# Editing a minibinder against phage PVL protein

The target, phage PVL protein from an unclassified Sepunavirus: MVKIKRKIEMALPELIEYVWKNNIKEKTFYSNLDNSCVRFNRFQTVFIDDPINKDETFTVEVEEEITEKTKLDSVLEIYTNLDYTKSKFPDIHKSVSINDILGYTSNRIVTKCIYLVNEDDTMTLIWKDGELVK

The starting 78-residue minibinder: NDDRGISKVMEKLIRLFNRIARALQEVYGPDVELEPELDPANDIVTLNAILPDGTRLRIRFFEKDGMIEVTVERLPPQ

The predicted pose of the binder on its target:
Amino acid sequence: MVKIKRKIEMALPELIEYVWKNNIKEKTFYSNLDNSCVRFNRFQTVFIDDPINKDETFTVEVEEEITEKTKLDSVLEIYTNLDYTKSKFPDIHKSVSINDILGYTSNRIVTKCIYLVNEDDTMTLIWKDGELVK
Amino acid sequence: NDDRGISKVMEKLIRLFNRIARALQEVYGPDVELEPELDPANDIVTLNAILPDGTRLRIRFFEKDGMIEVTVERLPPQ
Repeated sequence: MVKIKRKIEMALPELIEYVWKNNIKEKTFYSNLDNSCVRFNRFQTVFIDDPINKDETFTVEVEEEITEKTKLDSVLEIYTNLDYTKSKFPDIHKSVSINDILGYTSNRIVTKCIYLVNEDDTMTLIWKDGELVK
Repeated sequence: NDDRGISKVMEKLIRLFNRIARALQEVYGPDVELEPELDPANDIVTLNAILPDGTRLRIRFFEKDGMIEVTVERLPPQ
């Protein structure tokens, strides 16, 4: 089961619901607009330390489970050619699923692994040798 | 300008990687070993090559002052 981290924007009511539903504790969030502060203590009590307008959002890092069908924003494929099995090649795909990548091939191309390219330019291995990474 | 992962520079470097890698395969045949190493944070792509005679090459592709630079380094045998 592969989980990836994504950043999403939430308005204040959505943030509170998410934090309480997911048992998040002892965490502070800052508004994307002006760094207005919303914090949760160890009991999940919410403290709204600054005025928050209804259109303010908070960036939250959320874990998401993916499948071979999930569309991914930016991925790096490493593949081999059956004529040159000792060599590996990179290819970049945008807005595709793992299944899309596997469907592009000829019978001479074997996908070896697939990385998700994160927003911070790190890479996370998500698929290798026919399987999602566990 | 869109911040959707891999930069336009990295795409160019990967295309150049693939052209050089294919040229090495044409010259040295299927026994050449080619391994990519990608550093998207710094916009660097590295081609690590082992030639059939055991020669090890490190070929780096990067951008400097708006130009694509390619360096080749022969490494000691392992």

The site centred on the target's Lys86 to Lys94, a loop running into a strand. The binder's first helix lay against target Tyr84, Phe89, Pro90 and Ile92, while its first strand paired backbone to backbone with target Lys88. Binder loops reached target Val117 and Met123.

Every structure and binding outcome here was computed, and nothing was measured. Each variant was built from, and compared with, the incumbent, meaning the best design up to that point. Edits always refer to the binder.

## E35A and L38Y

Binder Glu35 formed a salt bridge with target Lys88, and binder Leu38 rested against target Leu76 and Pro90. Bottom line on this pair: much poorer predicted binding. The variant had no reliable placement on the target. Losing the charge pair or crowding in a tyrosine could each explain that.

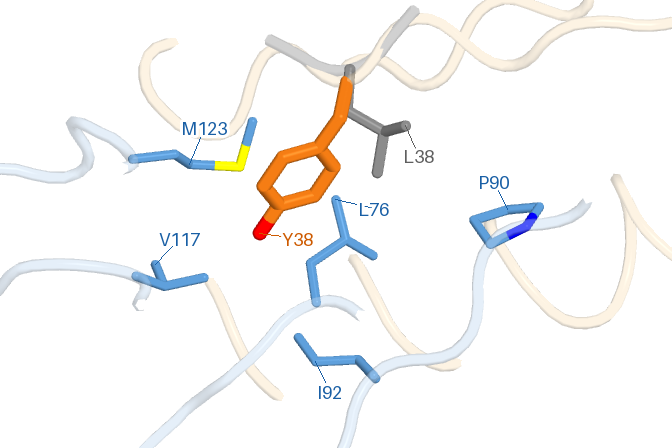
L38Y, with the old side chain gray, the new one orange, and target residues including Leu76 and Pro90 blue. Throughout, dashed lines are the polar contacts of just the one model drawn; the text counts only contacts that most of the models share.

## Q25N

Gln25, in the binder's helix, lay against target Tyr84 and Phe89. Note re Q25N: it improved predicted affinity, and this variant became the incumbent. The shorter amide kept target Tyr84 and traded Phe89 for a hydrogen bond to Ser87, while binder Leu34 gained a backbone hydrogen bond with target Lys86. Closer strand pairing may have outweighed the losses elsewhere, which included binder Asp31's salt bridge to that lysine.

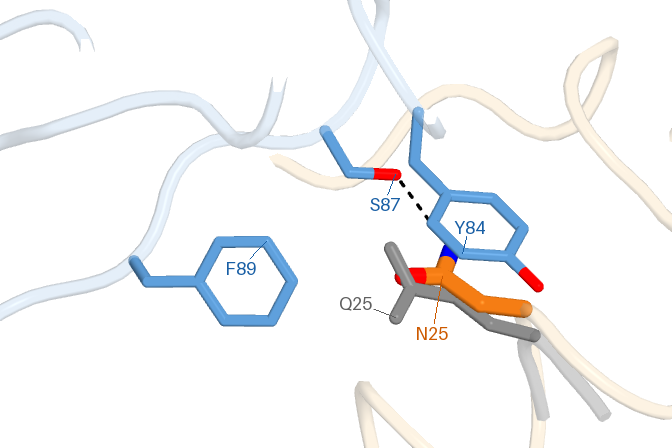
Q25N beside target Tyr84, Ser87 and Phe89.

## P30L and L34E

The binder's loop residue Pro30 grazed target Asp83, Tyr84 and Lys86. Its Leu34 leaned on target Ser87 and paired with the backbone of Lys86 and Lys88. Computed for these edits: far weaker binding. No dependable pose emerged. A charge at the strand junction or a loosened loop might have been responsible.

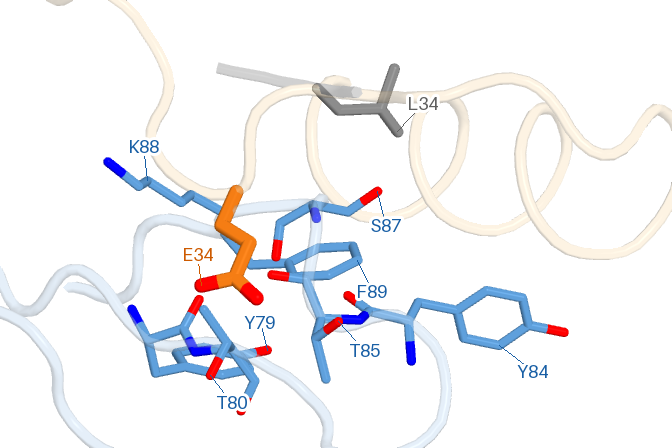
L34E overlaid on the earlier pose, near target Tyr84, Ser87, Lys88 and Phe89.

## L16V

Leu16, in the binder's helix, made no consistent contact with the target. Bottom line on L16V: predicted binding was essentially unaffected. Valine made none either, as expected for a position outside the interface.

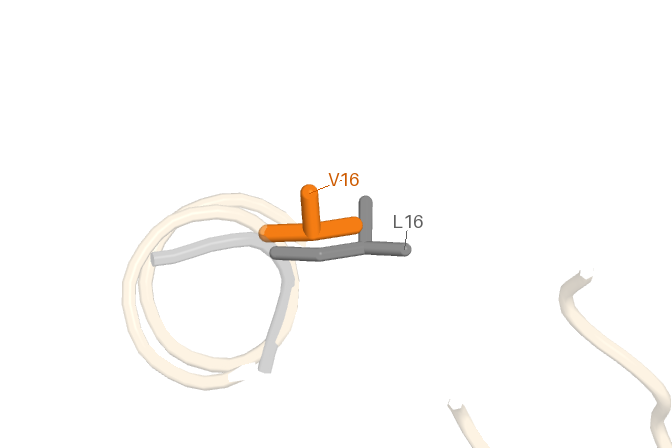
L16V, with no target residue close enough to draw.

## L34A and E35Q

In the binder's strand, Leu34 touched target Ser87 and paired with Lys86 and Lys88, while binder Glu35 bridged to Lys88. Note re this pair: it greatly weakened predicted affinity. Alanine kept the backbone pairing with target Lys88 but not Lys86. Glutamine hydrogen-bonded to the Lys86 backbone but could not supply the salt bridge, and binder Leu38 came off target Pro90. Either edit may have unseated the strand.

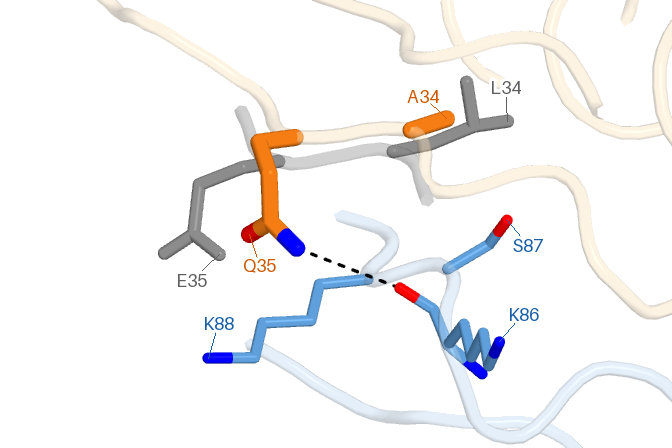
L34A and E35Q beside target Lys86, Ser87 and Lys88.

## E33A

Binder Glu33, in the same strand, rested against target Lys86. Computed for E33A: practically unaltered binding. Alanine only brushed target Lys86 and Ser87, suggesting that this glutamate, which formed no salt bridge, had contributed little.

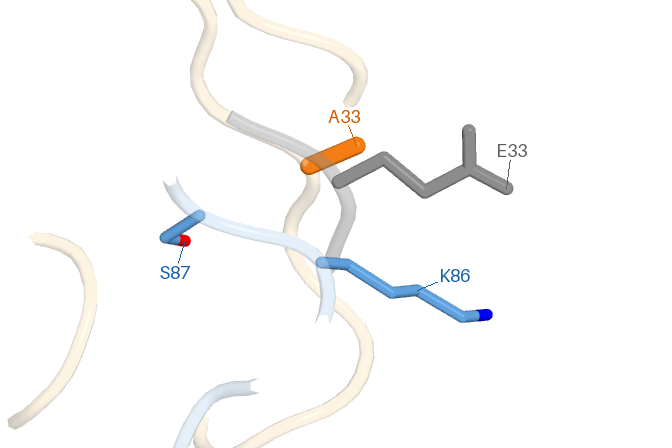
E33A near target Lys86 and Ser87.

## I6L and N25Q

The binder's loop residue Ile6 touched target Ile92 and Val117, and its Asn25 engaged target Tyr84 and Ser87. Bottom line on these edits: poorer predicted binding. Leucine kept the same partners, while glutamine swapped the Ser87 hydrogen bond for contact with target Phe89. Reversing the earlier gain was the likely cause, although leucine could have contributed.

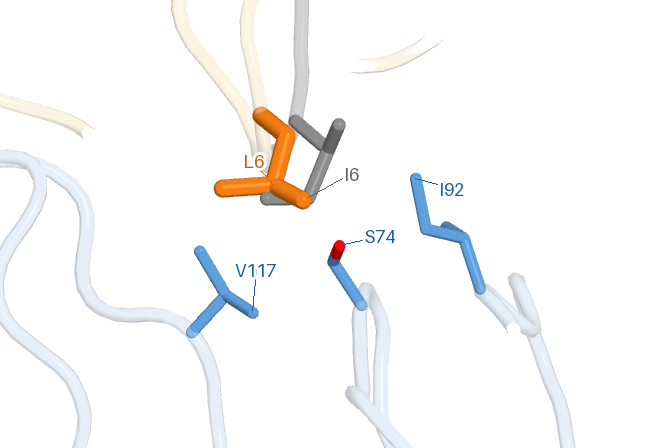
I6L near target Ser74, Ile92 and Val117.

## I6A and E11V

Binder Ile6 sat against target Ile92 and Val117, and the helix's Glu11 formed a salt bridge with target Lys94. Note re this pair: it left predicted affinity about as it was. Alanine lost steady contact, and valine only skimmed target Ile92. This end of the interface therefore seemed to bear little load.

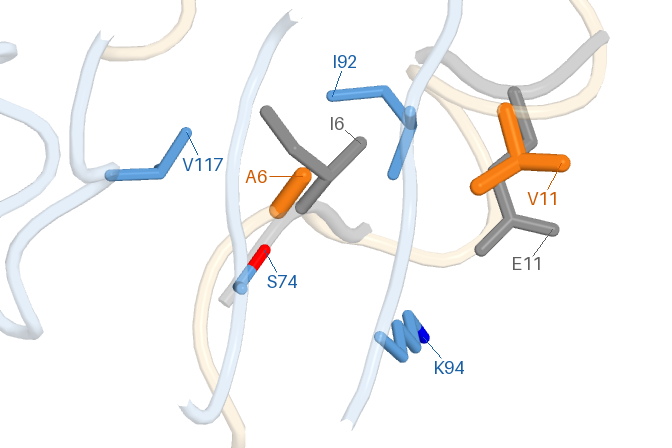
I6A and E11V near target Ile92, Lys94 and Val117.

## A21Y

Ala21, in the binder's helix, sat against target Phe89. Computed for A21Y: much weaker binding. The binder could no longer be placed with confidence. Probably the helix approached the target too closely here to fit an aromatic ring where a methyl group had been.

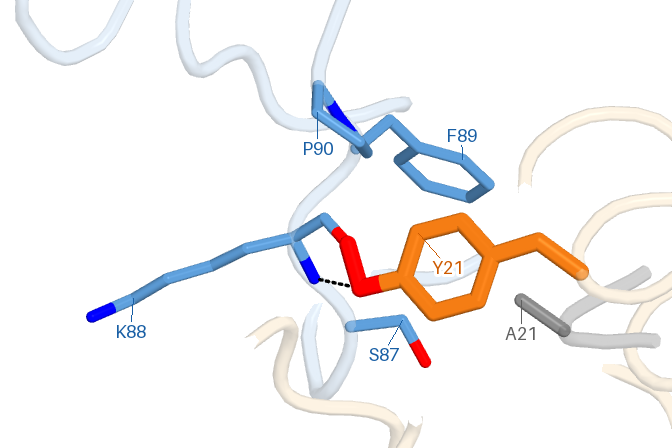
A21Y among target Ser87, Lys88, Phe89 and Pro90.

## D31E and A41Y

The binder's loop residues Asp31 and Ala41 lightly touched target Lys86 and Asp121, respectively. Bottom line on this pair: no real change in predicted binding. The longer glutamate formed a salt bridge with Lys86, binder Asp3 gained one with target Lys94, and the tyrosine stayed marginal. Exposed charge pairs often gain little over contact with water, which may have applied here.

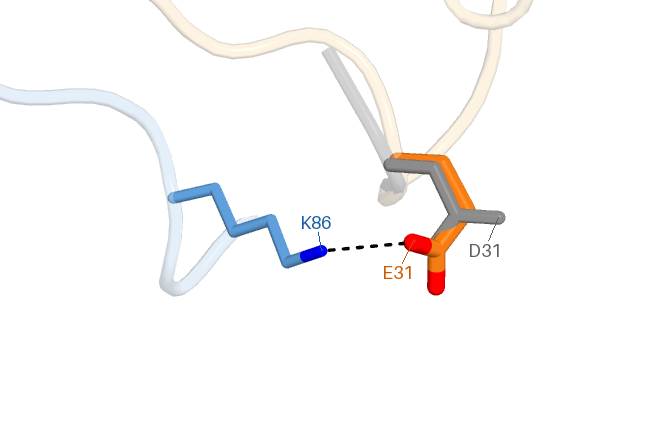
D31E beside target Lys86.

## E35R and P40E

Binder Glu35 paired with the charge of target Lys88, and the binder's loop residue Pro40 lay against target Asp121 and Met123. Note re these edits: they sharply weakened predicted affinity. There was no trustworthy pose to inspect, but both could have introduced repulsion, with arginine facing a lysine and glutamate facing an aspartate.

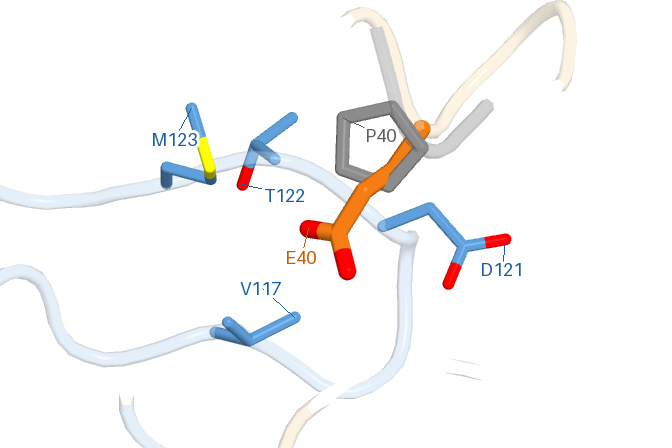
P40E overlaid on the earlier pose, near target Asp121, Thr122 and Met123.

## D31E and L38M

Binder Asp31 grazed target Lys86, while binder Leu38 covered target Leu76 and Pro90. Computed for this pair: about the same binding. Glutamate again formed its salt bridge, and methionine kept leucine's partners while reaching target Met123. A flexible hydrophobic side chain apparently fitted, though the added contacts brought no clear benefit.

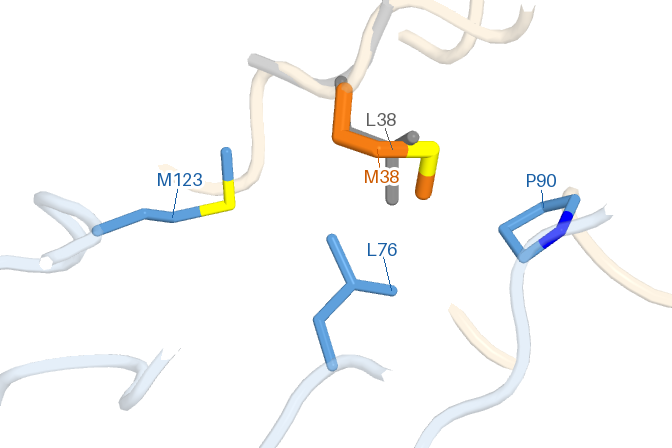
L38M with target Leu76, Pro90 and Met123.

## A21H and V32L

Binder Ala21 touched target Phe89, and the binder's loop residue Val32 hydrogen-bonded through its backbone to target Ser87. Bottom line on these edits: far poorer predicted binding. Leucine preserved that bond, histidine contacted target Ser87, Lys88 and Phe89, and binder Arg4 met target Glu119. Given A21Y, histidine's extra contacts probably reflected crowding, although its effect was not isolated.

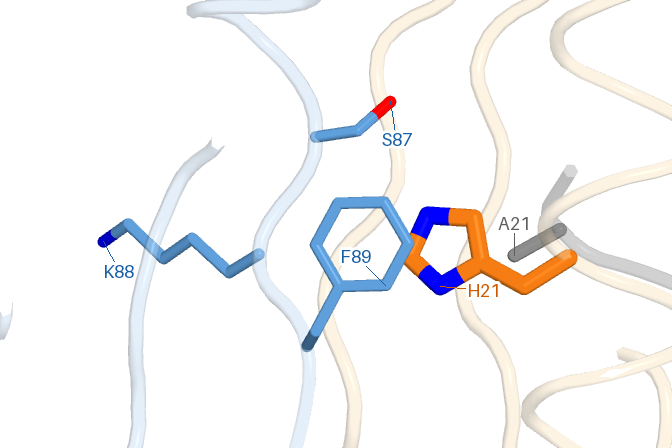
A21H beside target Ser87, Lys88 and Phe89.

## E11D and F17L

In the binder's helix, Glu11 bridged to target Lys94 and Phe17 rested on target Pro90. Note re this pair: predicted affinity stayed roughly level. Aspartate lost the salt bridge, while leucine still met Pro90, now joined by binder Asn18. An aromatic ring seemed unnecessary for simply covering that proline.

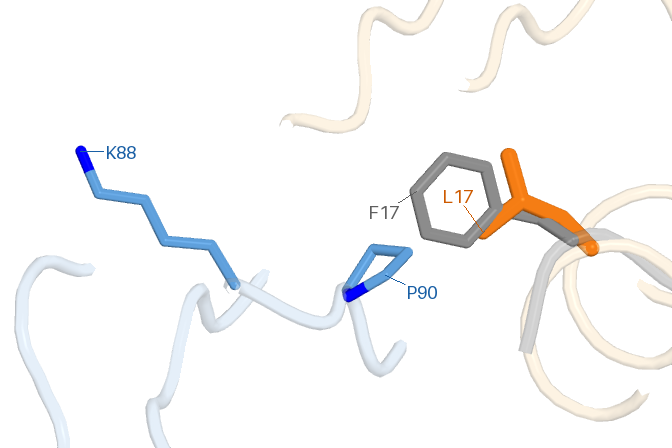
F17L near target Lys88 and Pro90.

## F17Y and P40L

Binder Phe17 lay on target Pro90, and binder Pro40 on target Asp121 and Met123. Computed for these edits: tighter binding, making this the incumbent, with Q25N retained.

Tyrosine kept the proline contact and added a hydrogen bond to the backbone of target Lys88, while leucine kept the loop's partners. Binder Asn18 and Arg22 settled against target Phe89, and binder Val32 lost its bond to target Ser87. The new hydroxyl may have anchored the helix, and leucine may have offered Met123 more nonpolar surface, but neither edit was tested alone.

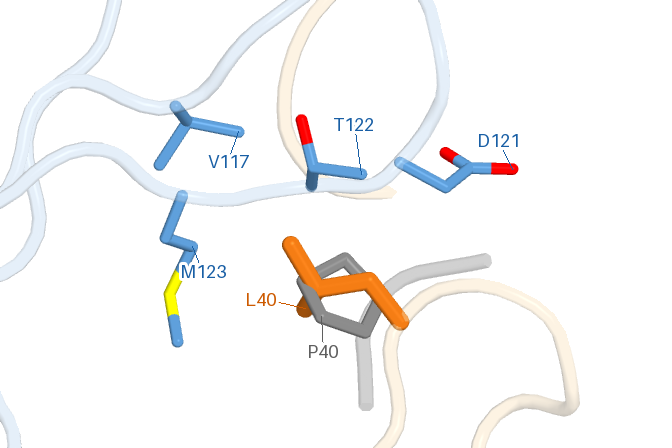
P40L near target Val117, Asp121, Thr122 and Met123.

## Y17A and E35K

Binder Tyr17 touched target Pro90 and bonded to the backbone of target Lys88, whose side chain paired with binder Glu35. Bottom line on this pair: poorer predicted binding. Neither replacement held steady contact, and binder Leu34 lost its pairing with target Lys86. New polar contacts elsewhere, including binder Asn18 to target Tyr79, apparently could not make up for the weakened grip around Lys88.

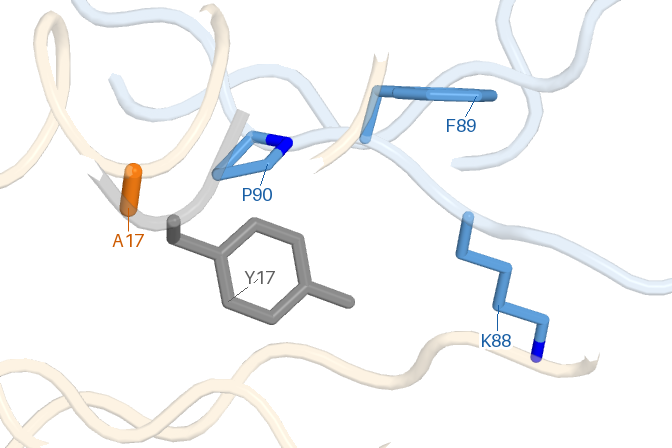
Y17A near target Lys88, Phe89 and Pro90.

## D2N

Asp2, near the binder's N-terminus, had no lasting contact with the target. Note re D2N: it left predicted affinity much as before. Asparagine found no partner either, so the charge here probably mattered little.

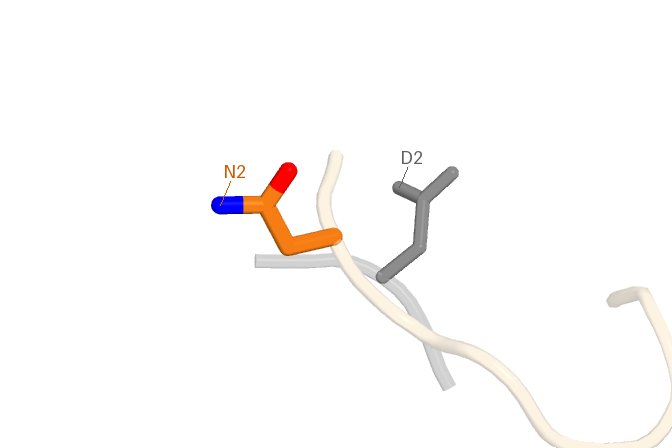
D2N, with no target residue near enough to show.

## R4K and N25Q

The binder's loop residue Arg4 brushed target Glu119, and its Asn25 engaged target Tyr84 and Ser87. Computed for this pair: essentially unaltered binding. Lysine remained peripheral, and glutamine again exchanged Ser87 for target Phe89. This time binder Tyr17 also reached Phe89, and binder Val32 regained its bond to Ser87. These may have compensated, suggesting that asparagine's advantage depended on its surroundings.

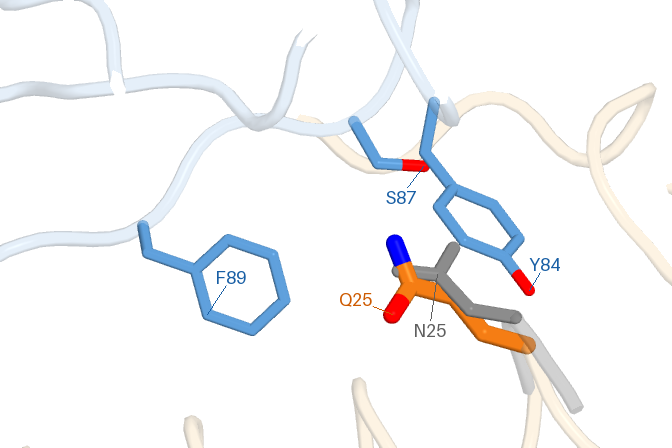
N25Q beside target Tyr84, Ser87 and Phe89.

## E11I and A21G

Binder Glu11 bridged to target Lys94, and binder Ala21 met target Phe89. Bottom line on these edits: predicted binding hardly moved. Both replacements made only glancing contact, but binder Tyr17 and Leu34 closed in on Phe89. Neighbours could apparently make up for a missing methyl group.

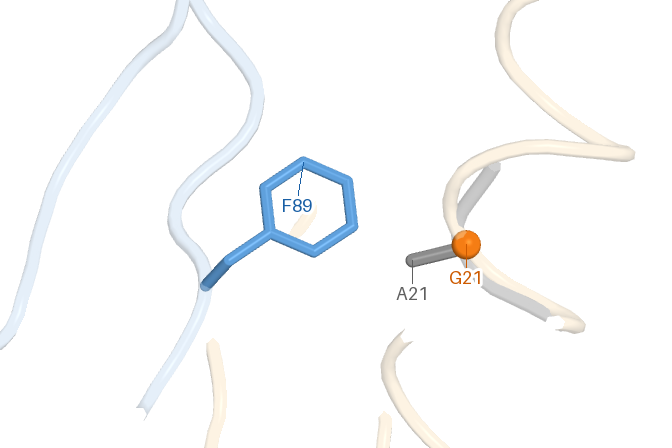
A21G beside target Phe89.

## The final design

The best design overall carried Q25N, F17Y and P40L: NDDRGISKVMEKLIRLYNRIARALNEVYGPDVELEPELDLANDIVTLNAILPDGTRLRIRFFEKDGMIEVTVERLPPQ

It was predicted to bind far better than the starting design, with a confidently modelled interface.

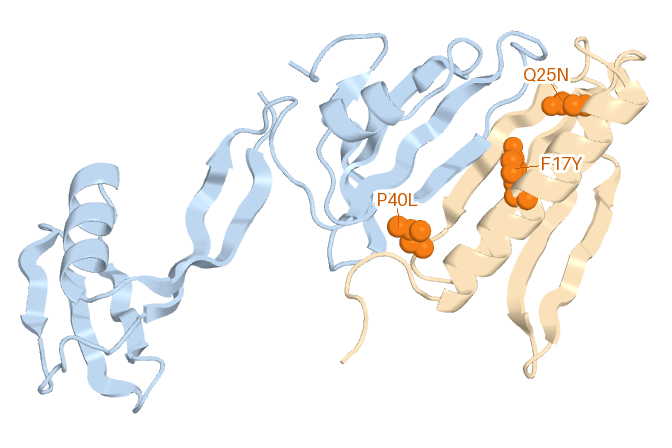
The final complex, with the target pale blue, the binder pale orange, and side chains that differ from the start as orange spheres.

## What this target wants from a binder

The predictions favored a binder strand paired with the backbone of target Lys86 and Lys88, alongside a helix fitted closely over target Phe89 and Pro90. On the strand, that meant keeping Leu34 and Glu35, with leucine or methionine at position 38. Every variant that replaced Glu35 fared worse, although each carried another edit too.

On the helix, they favored a small residue at position 21 and asparagine at 25, where glutamine kept pace in one later combination. Tyrosine at 17, reaching the target's backbone, helped in combination with leucine at 40 against target Asp121 and Met123. Binder positions 2, 11, 16, 31 and 33 tolerated the edits tried, and extra peripheral salt bridges brought no clear gain.

The clearest thing to avoid was bulk at binder position 21. Less directly, the paired edits argued against a charge at 34, tyrosine at 38, a positive residue facing target Lys88, and a negative one facing target Asp121.